Nanobody design against ribonuclease VapC

The nanobody covered a mostly helical surface of the Actinomycetes ribonuclease VapC, where aromatic and aliphatic side chains lay alongside several acidic residues and an arginine. All structures and binding effects here were computed rather than measured, and may be mistaken.

Target sequence: MIIIDASVLIAYFNAYDAHHHRAVQLLIDNAEESLAASAVTIAEILVGPARSGMLERARNALEDLEITTVPLGEQAPTRLATLRARTNLKLPDCCVVLAGEHADASTVATFDHRLAAGAVELGFAVLPDDQPTGVA

Starting nanobody: DVQLVESGGGVVQPGGSLRLSCVASGYTLRYLNTGWYRQAPGKEREKVAHIIFESKISYADSAKGRFTISRDESKNTVYLQMNSLRPEDTAAYYCRAFIPSKLDFYWGQGTLVTVSS

Predicted complex (target, then binder):
Amino acid sequence: MIIIDASVLIAYFNAYDAHHHRAVQLLIDNAEESLAASAVTIAEILVGPARSGMLERARNALEDLEITTVPLGEQAPTRLATLRARTNLKLPDCCVVLAGEHADASTVATFDHRLAAGAVELGFAVLPDDQPTGVA
Amino acid sequence: DVQLVESGGGVVQPGGSLRLSCVASGYTLRYLNTGWYRQAPGKEREKVAHIIFESKISYADSAKGRFTISRDESKNTVYLQMNSLRPEDTAAYYCRAFIPSKLDFYWGQGTLVTVSS
């Protein structure tokens, strides 16, 4: 199972994103894997469509892609505080890691180098695997 | 814009087979997520099968084991092979394409499938 960060999905949905083709290829190469995202990640992706009157289309697109939404859970305040204290990641990025823990995911997909480094520190594999993580 | 043209519908007996085709124009299949939907009279349109990320296939429970979705990029065409047809499969069958980079959904005009004894 792969937890997908907003950077990957935003790039996938935007042909003008600098990472668009990388996002498309990442999802094609990993099509066999189950895909999930934090509820906070999904909210981040839906803001643009909500502003432009395309929220229903965006919801239908996410459902069609079979992306599971991972809720925060009752322990989120405590676990997010611990994750931020340990990794110094911003709270939305901590939500990605929290979703990975809840879903027992092996892998985090992100183009954000700080999230990639934090995910590796916490024992996740990272996609794409050709990016610098800043952690040896 | 994407245009979708379905063909291959018809009248068949229970247990029979049909192959539906959907020819896409205006966009290459590589950048499309594609699927087949159906709508019986008086019912809501429902998913039958789809292909996403070029190779991830999903079927509705009612289609599993009987229907096969496939595509041919050289012909820009998506297929639905329907075997062991039942009267409850009677519906208008629609091809749908989704363009992720535009959040756009496109539908064909539909092709009628009637399964009757």

Numbering ran sequentially along each chain, without an antibody scheme. Each trial altered the parent, meaning the best design up to that point. All substitutions were in the binder's three antigen-binding loops, CDR1 to CDR3.

Trial 1. Changing isoleucine 52 to arginine in CDR2 and serine 101 to tyrosine in CDR3 gave a variant predicted to associate far less readily than the parent. Ile52 had rested against target Leu65, and Ser101 against target Ala15. The variant could not be placed reliably, so its contacts were unknown, although a charge beside leucine was a plausible cost.

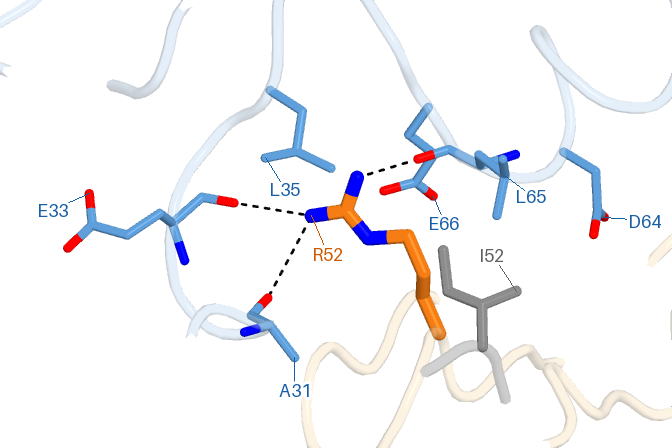
Isoleucine 52 to arginine near target Asp64, Leu65 and Glu66, with the old side chain gray, the new orange and the target's residues blue. Only one of the repeated predictions is pictured each time, with dashes for its possible hydrogen bonds; the text counts only contacts that most of the models share.

Trial 2. With phenylalanine 53 to leucine in CDR2 and serine 101 to isoleucine, the binder was expected to bind worse. Leu53 kept target Tyr12, Leu27 and Leu65 and exchanged Leu35 for Ala31, while Ile101 stayed on target Ala15. Binder Asn33, His50 and Lys56 each lost a hydrogen bond, which may have mattered more than the altered packing.

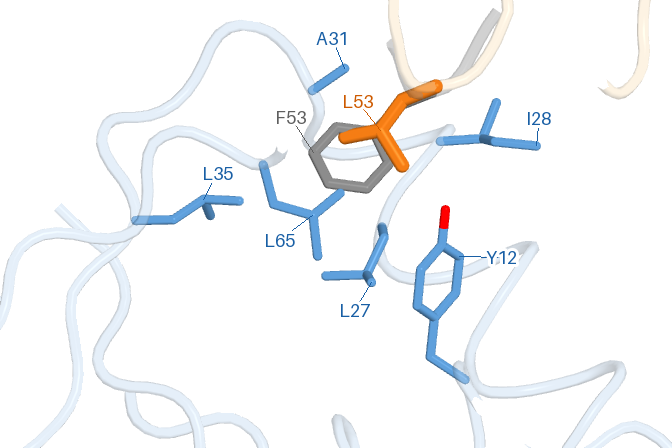
Phenylalanine 53 to leucine among target Tyr12, Leu27, Leu35 and Leu65.

Trial 3. Phenylalanine 53 to methionine with glutamate 54 to arginine, both in CDR2, appeared highly detrimental to predicted binding. Met53 retained most of the ring's hydrophobic partners, but Arg54 only grazed target Ile28, against which the glutamate had packed. Hydrogen bonds to target Tyr12 and Glu66 disappeared, and a new one to Glu32 apparently did not compensate.

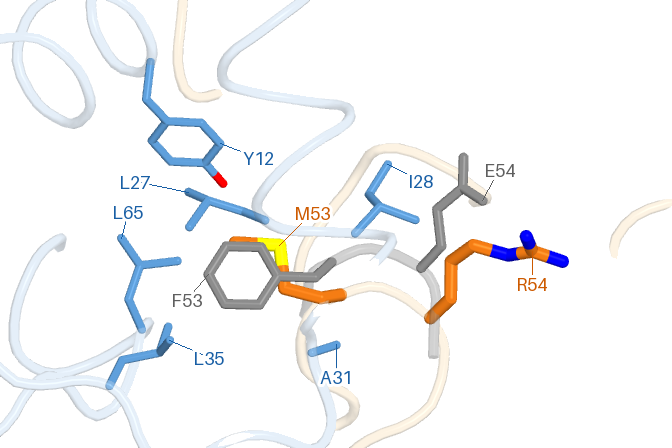
Phenylalanine 53 to methionine and glutamate 54 to arginine near target Leu27 and Ile28.

Trial 4. Proline 100 to serine and leucine 103 to phenylalanine, both in CDR3, gave a variant modelled to associate more readily. Ser100 kept target Tyr12 but left Phe13. Phe103 retained target Phe13, Met54 and Ala58, and added packing and a backbone hydrogen bond to Arg57. The larger ring probably filled this patch better, though removing proline might also have helped the loop settle. This variant became the parent.

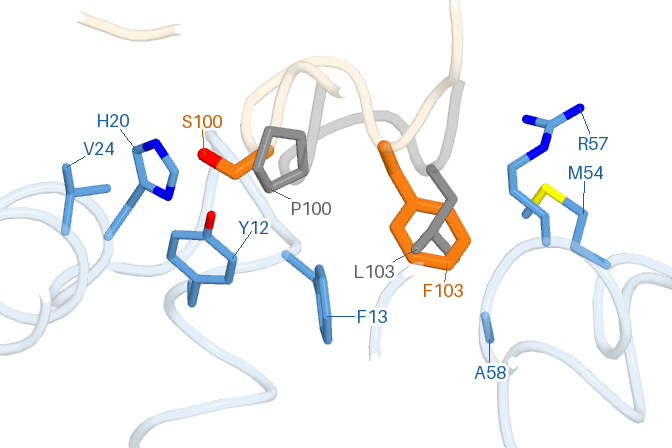
Leucine 103 to phenylalanine and proline 100 to serine near target Tyr12, Phe13 and Arg57.

Trial 5. With asparagine 33 to phenylalanine in CDR1 and serine 58 to arginine in CDR2, predicted binding was much worse. Phe33 gave up the hydrogen bond to target Tyr12 and set a nonpolar ring against Asp64, probably a poor match. Arg58 turned a hydrogen bond with target Glu66 into a salt bridge, and binder Lys56 gained one there too, but binder Lys47 lost its own.

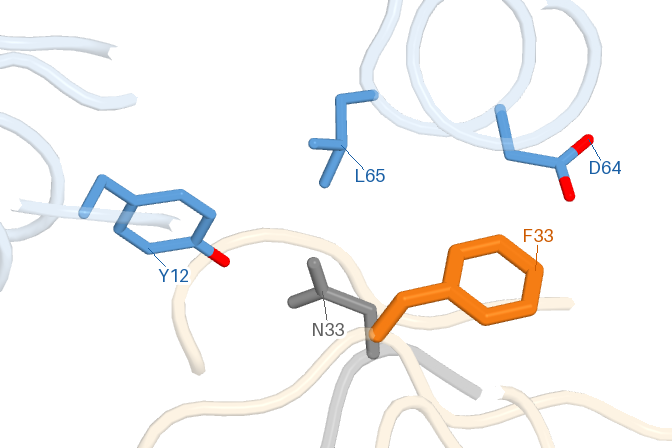
Asparagine 33 to phenylalanine beside target Tyr12, Asp64 and Leu65.

Trial 6. Phenylalanine 53 to glycine with phenylalanine 105 to leucine in CDR3 appeared severely harmful to computed binding. In the parent, Phe53 had covered target Tyr12, Leu27, Ile28 and Leu65, and Phe105 had lain along target Arg57, Asn60 and Ala61. No dependable complex emerged, perhaps because two patches lost nonpolar bulk at once.

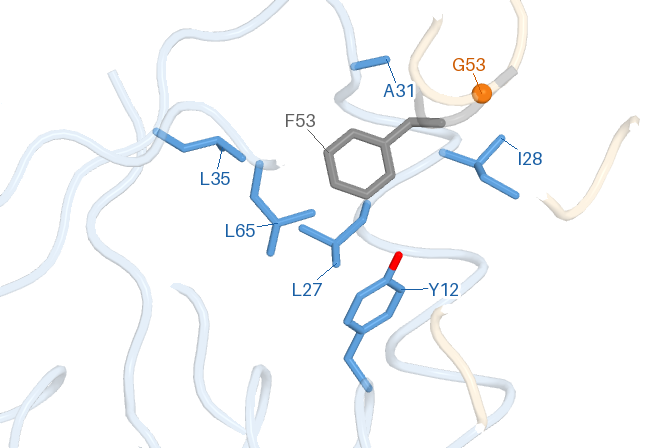
Phenylalanine 53 to glycine, overlaid on the parent's pose, near target Tyr12, Leu27 and Leu65.

Trial 7. Changing lysine 56 to asparagine in CDR2 and serine 100 to arginine was predicted to make association far less favorable. Lys56 had touched target Ala31 and hydrogen-bonded to the Glu33 backbone, while Ser100 had sat against target Tyr12. The variant's placement was uncertain. Asparagine may have been too short, or arginine too bulky.

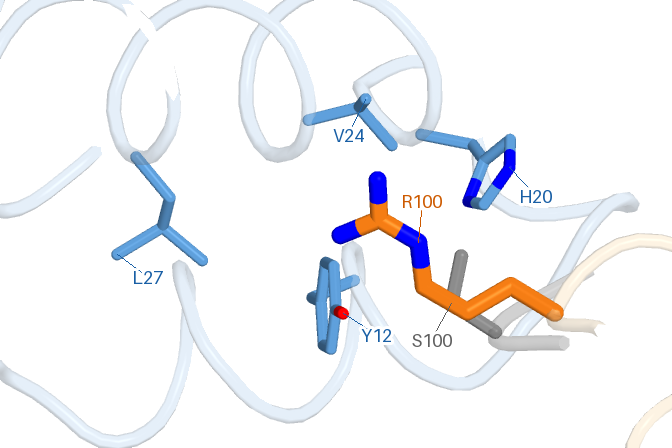
Serine 100 to arginine, overlaid on the parent's pose, near target Tyr12, His20 and Val24.

Trial 8. After phenylalanine 103 to isoleucine and phenylalanine 105 to leucine, the binder was expected to bind far worse. Ile103 held target Phe13 and Ala58 but lost Met54 and Arg57. Leu105 merely brushed target Asn60 and Asp64. The smaller side chains seemed unable to cover the helical surface that the two rings had spanned.

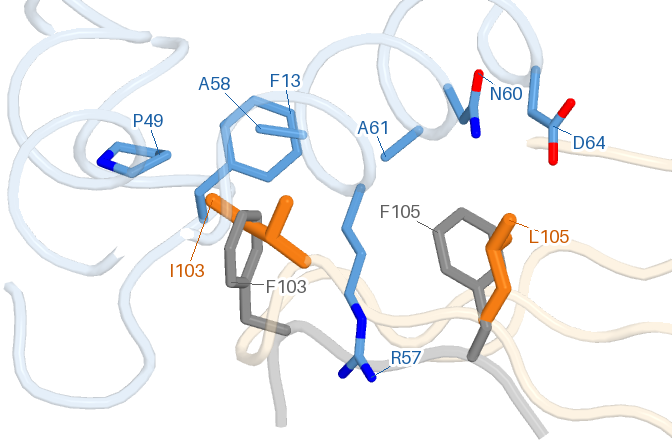
Phenylalanine 103 to isoleucine and phenylalanine 105 to leucine near target Phe13, Arg57 and Asn60.

Trial 9. Histidine 50 to lysine in CDR2 with phenylalanine 98 to leucine in CDR3 appeared largely inconsequential for predicted binding. Where histidine had leaned on target Asp64, Lys50 formed salt bridges with both Asp64 and Glu66. Leu98 kept target Ala61 but traded Phe13 for Asp64 and Leu65. Gains and losses may have cancelled, and the parent was retained.

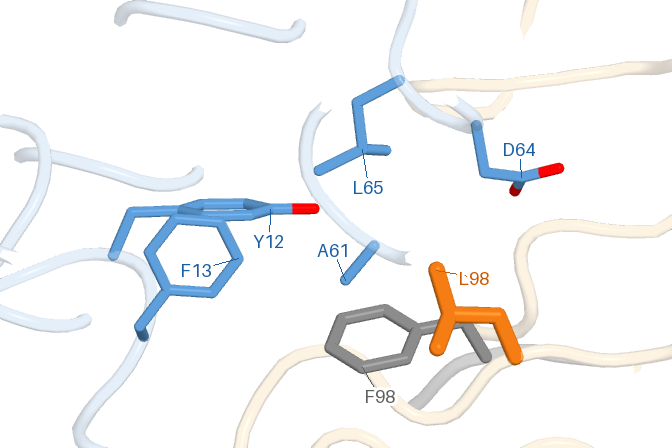
Phenylalanine 98 to leucine among target Phe13, Ala61, Asp64 and Leu65.

Trial 10. Phenylalanine 53 to tyrosine and phenylalanine 103 to tyrosine gave a variant computed to associate much less readily. Tyr53 hydrogen-bonded to the backbone of target Leu65 but exchanged Tyr12 and Ile28 for Ala31 and Leu35. Tyr103 reached target Pro49 while losing Met54 and the hydrogen bond to Arg57. Accommodating hydroxyl groups in these nonpolar patches may have displaced the rings.

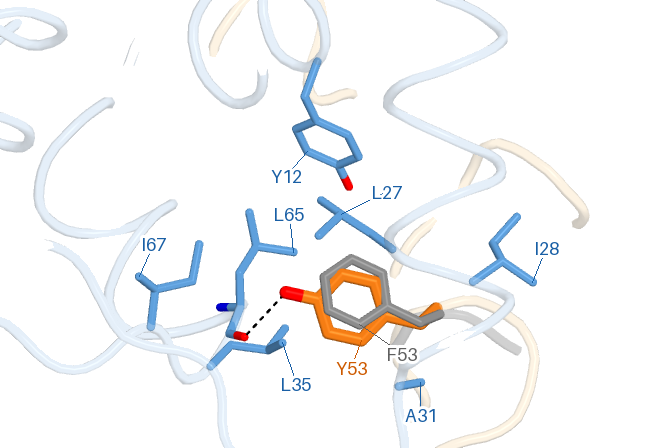
Phenylalanine 53 to tyrosine near target Leu27, Leu35, Leu65 and Ile67.

Trial 11. With serine 101 to arginine and phenylalanine 103 to isoleucine, modelled binding was far worse. Ser101 had scarcely reached the target, whereas Arg101 met target Ala15 through packing and a hydrogen bond between backbones. Ile103 again lost target Met54 and the hydrogen bond to Arg57, which probably outweighed that gain.

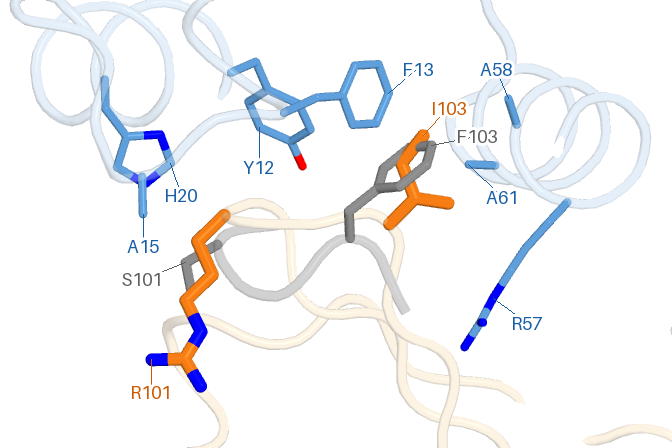
Phenylalanine 103 to isoleucine and serine 101 to arginine near target Phe13, Ala15 and Arg57.

Trial 12. Phenylalanine 53 to methionine with arginine 96 to histidine in CDR3 appeared strongly detrimental to predicted binding. Met53 gained target Leu35 but lost Tyr12 and Ile28. His96, shorter and mostly uncharged, hardly reached target Asp64, with which arginine had formed a salt bridge. Binder Asn33 also lost its hydrogen bond, so several losses could have contributed.

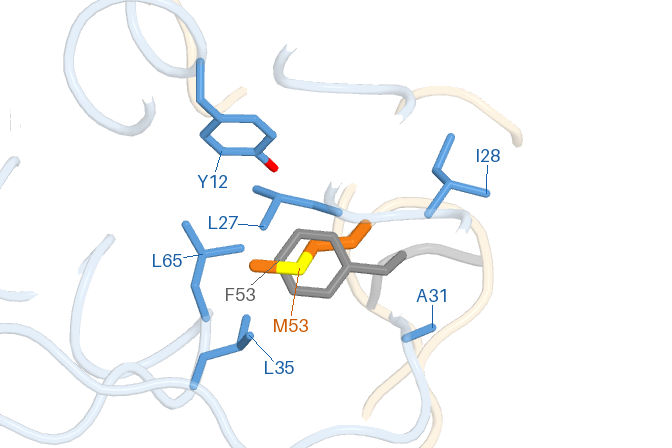
Phenylalanine 53 to methionine among target Tyr12, Leu27, Leu35 and Leu65.

Trial 13. The variant carrying phenylalanine 53 to tyrosine and phenylalanine 103 to proline was expected to associate far less readily. Tyr53 kept all the old ring's partners and added others. Pro103, however, retained only a glancing contact with target Phe13, abandoning Met54, Arg57 and Ala58, which made it the likelier cause.

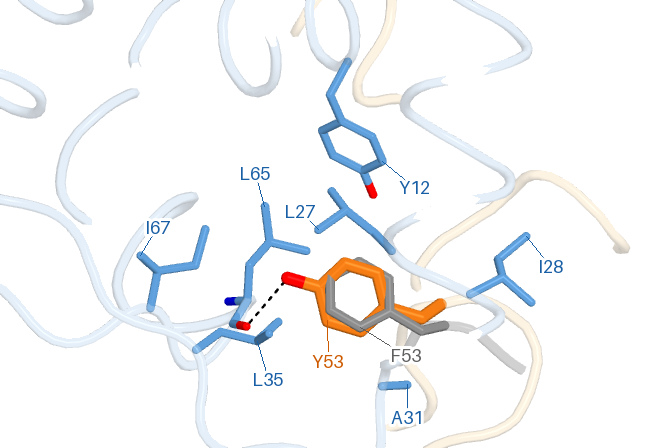
Phenylalanine 53 to tyrosine beside target Tyr12, Ile28, Ala31 and Leu65.

Trial 14. With phenylalanine 53 to leucine and aspartate 104 to proline in CDR3, the binder was predicted to bind much worse. Leu53 swapped target Ile28 for Ala31. Pro104 could not replace the aspartate's salt bridge with target Arg57, and binder Phe103 lost its backbone hydrogen bond to the same residue. Proline may have distorted the loop as well as removing a charge.

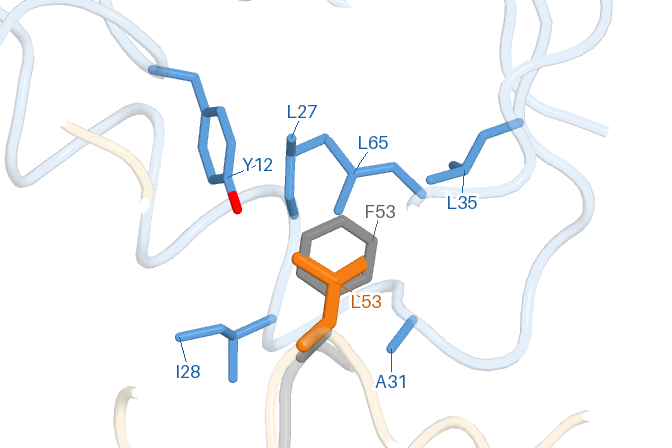
Phenylalanine 53 to leucine near target Tyr12, Ile28, Ala31 and Leu65.

Trial 15. Phenylalanine 103 to methionine with aspartate 104 to tryptophan appeared very damaging to computed binding. Met103 preserved the backbone hydrogen bond to target Arg57 but packed against only Phe13 and Ala58. Trp104 lay against target Arg57, probably a poor substitute for pairing opposite charges.

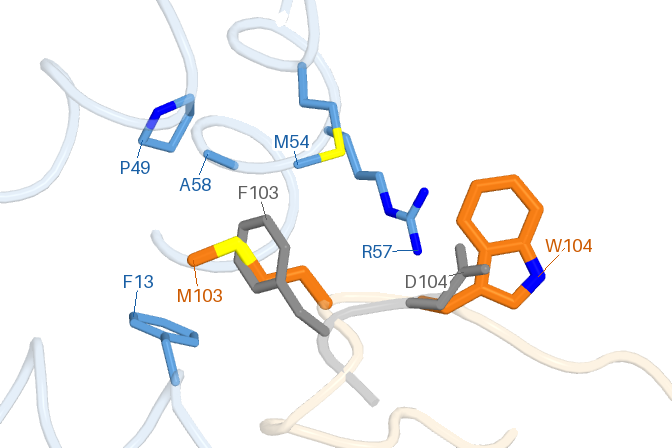
Phenylalanine 103 to methionine and aspartate 104 to tryptophan near target Phe13, Met54 and Arg57.

Trial 16. Leucine 32 to valine in CDR1 and phenylalanine 53 to leucine gave a variant predicted to associate more readily. Neither residue at position 32 made steady target contact. Leu53 kept target Tyr12, Leu27, Ile28 and Leu65 and added Ala31. Binder Tyr31 also reached target Ile28, and binder Lys56 replaced Lys47 in pairing with target Glu66. Since Leu53 had missed Ile28 in trials 2 and 14, valine may have helped indirectly by repositioning the loops, but neither substitution was tested alone. Both were carried forward.

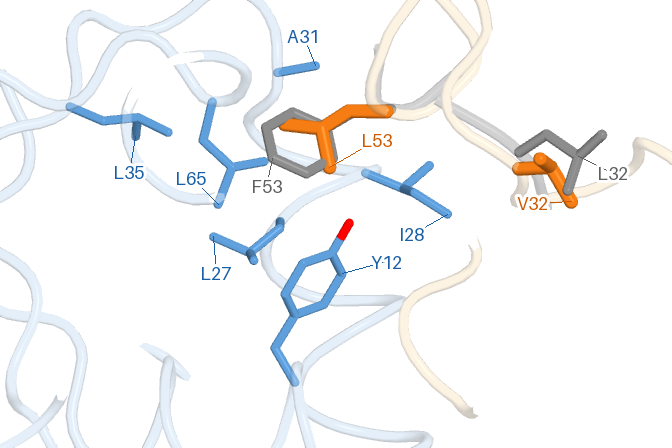
Phenylalanine 53 to leucine and leucine 32 to valine, with target Leu27, Ile28 and Ala31.

Trial 17. After asparagine 33 to phenylalanine and serine 55 to arginine in CDR2, the binder was expected to bind worse. Arg55 packed against target Ile28 and Ala31, where serine had made little contact. As in trial 5, Phe33 exchanged the hydrogen bond to target Tyr12 for contact with Asp64. It may have crowded binder His50, which lost its hold on target Asp64 and Glu66.

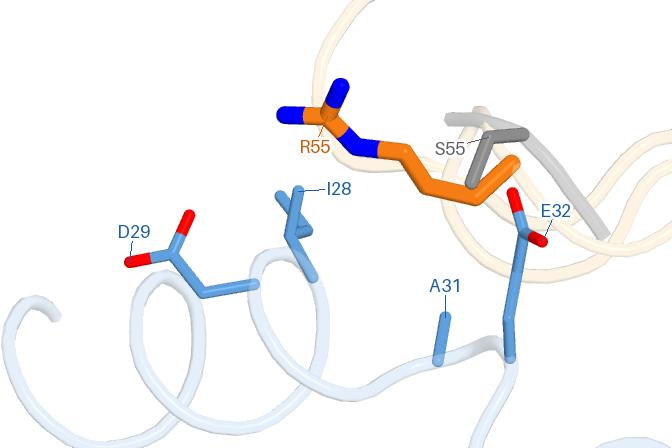
Serine 55 to arginine near target Ile28, Asp29, Ala31 and Glu32.

The best design came from trial 16 and combined leucine 32 to valine, phenylalanine 53 to leucine, proline 100 to serine and leucine 103 to phenylalanine. It was predicted to bind far better than the starting nanobody, with a confidently modelled interface.

Final nanobody: DVQLVESGGGVVQPGGSLRLSCVASGYTLRYVNTGWYRQAPGKEREKVAHIILESKISYADSAKGRFTISRDESKNTVYLQMNSLRPEDTAAYYCRAFISSKFDFYWGQGTLVTVSS

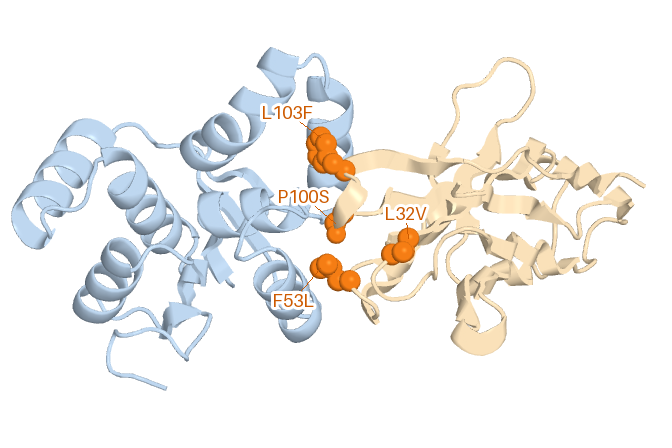
The final complex, with the target pale blue, the binder pale orange and side chains that differ from the start as orange spheres.

The predictions favored a binder that covered two hydrophobic patches. On target Phe13, Met54 and Ala58 they preferred phenylalanine at binder position 103, since every pair of substitutions that replaced it fared far worse. On target Tyr12, Leu27, Ile28 and Leu65 they favored a substantial nonpolar side chain at binder position 53, either phenylalanine or, alongside Val32, leucine. Binder Ile52, Phe98 and Phe105 extended this packing, although leucine was tolerated at 98 together with Lys50. A small serine suited position 100.

Around these patches, the predictions favored matched polar partners: binder Asp104 with target Arg57, binder Arg96 with target Asp64, binder Asn33 with target Tyr12, and binder His50, Lys56 and Ser58 with target Glu66. They disfavored designs with phenylalanine at binder position 33, arginine at 52 or 100, glycine, methionine or tyrosine at 53, leucine at 105, or no charge at 96 or 104. Because substitutions always came in pairs, each of these preferences remained an inference.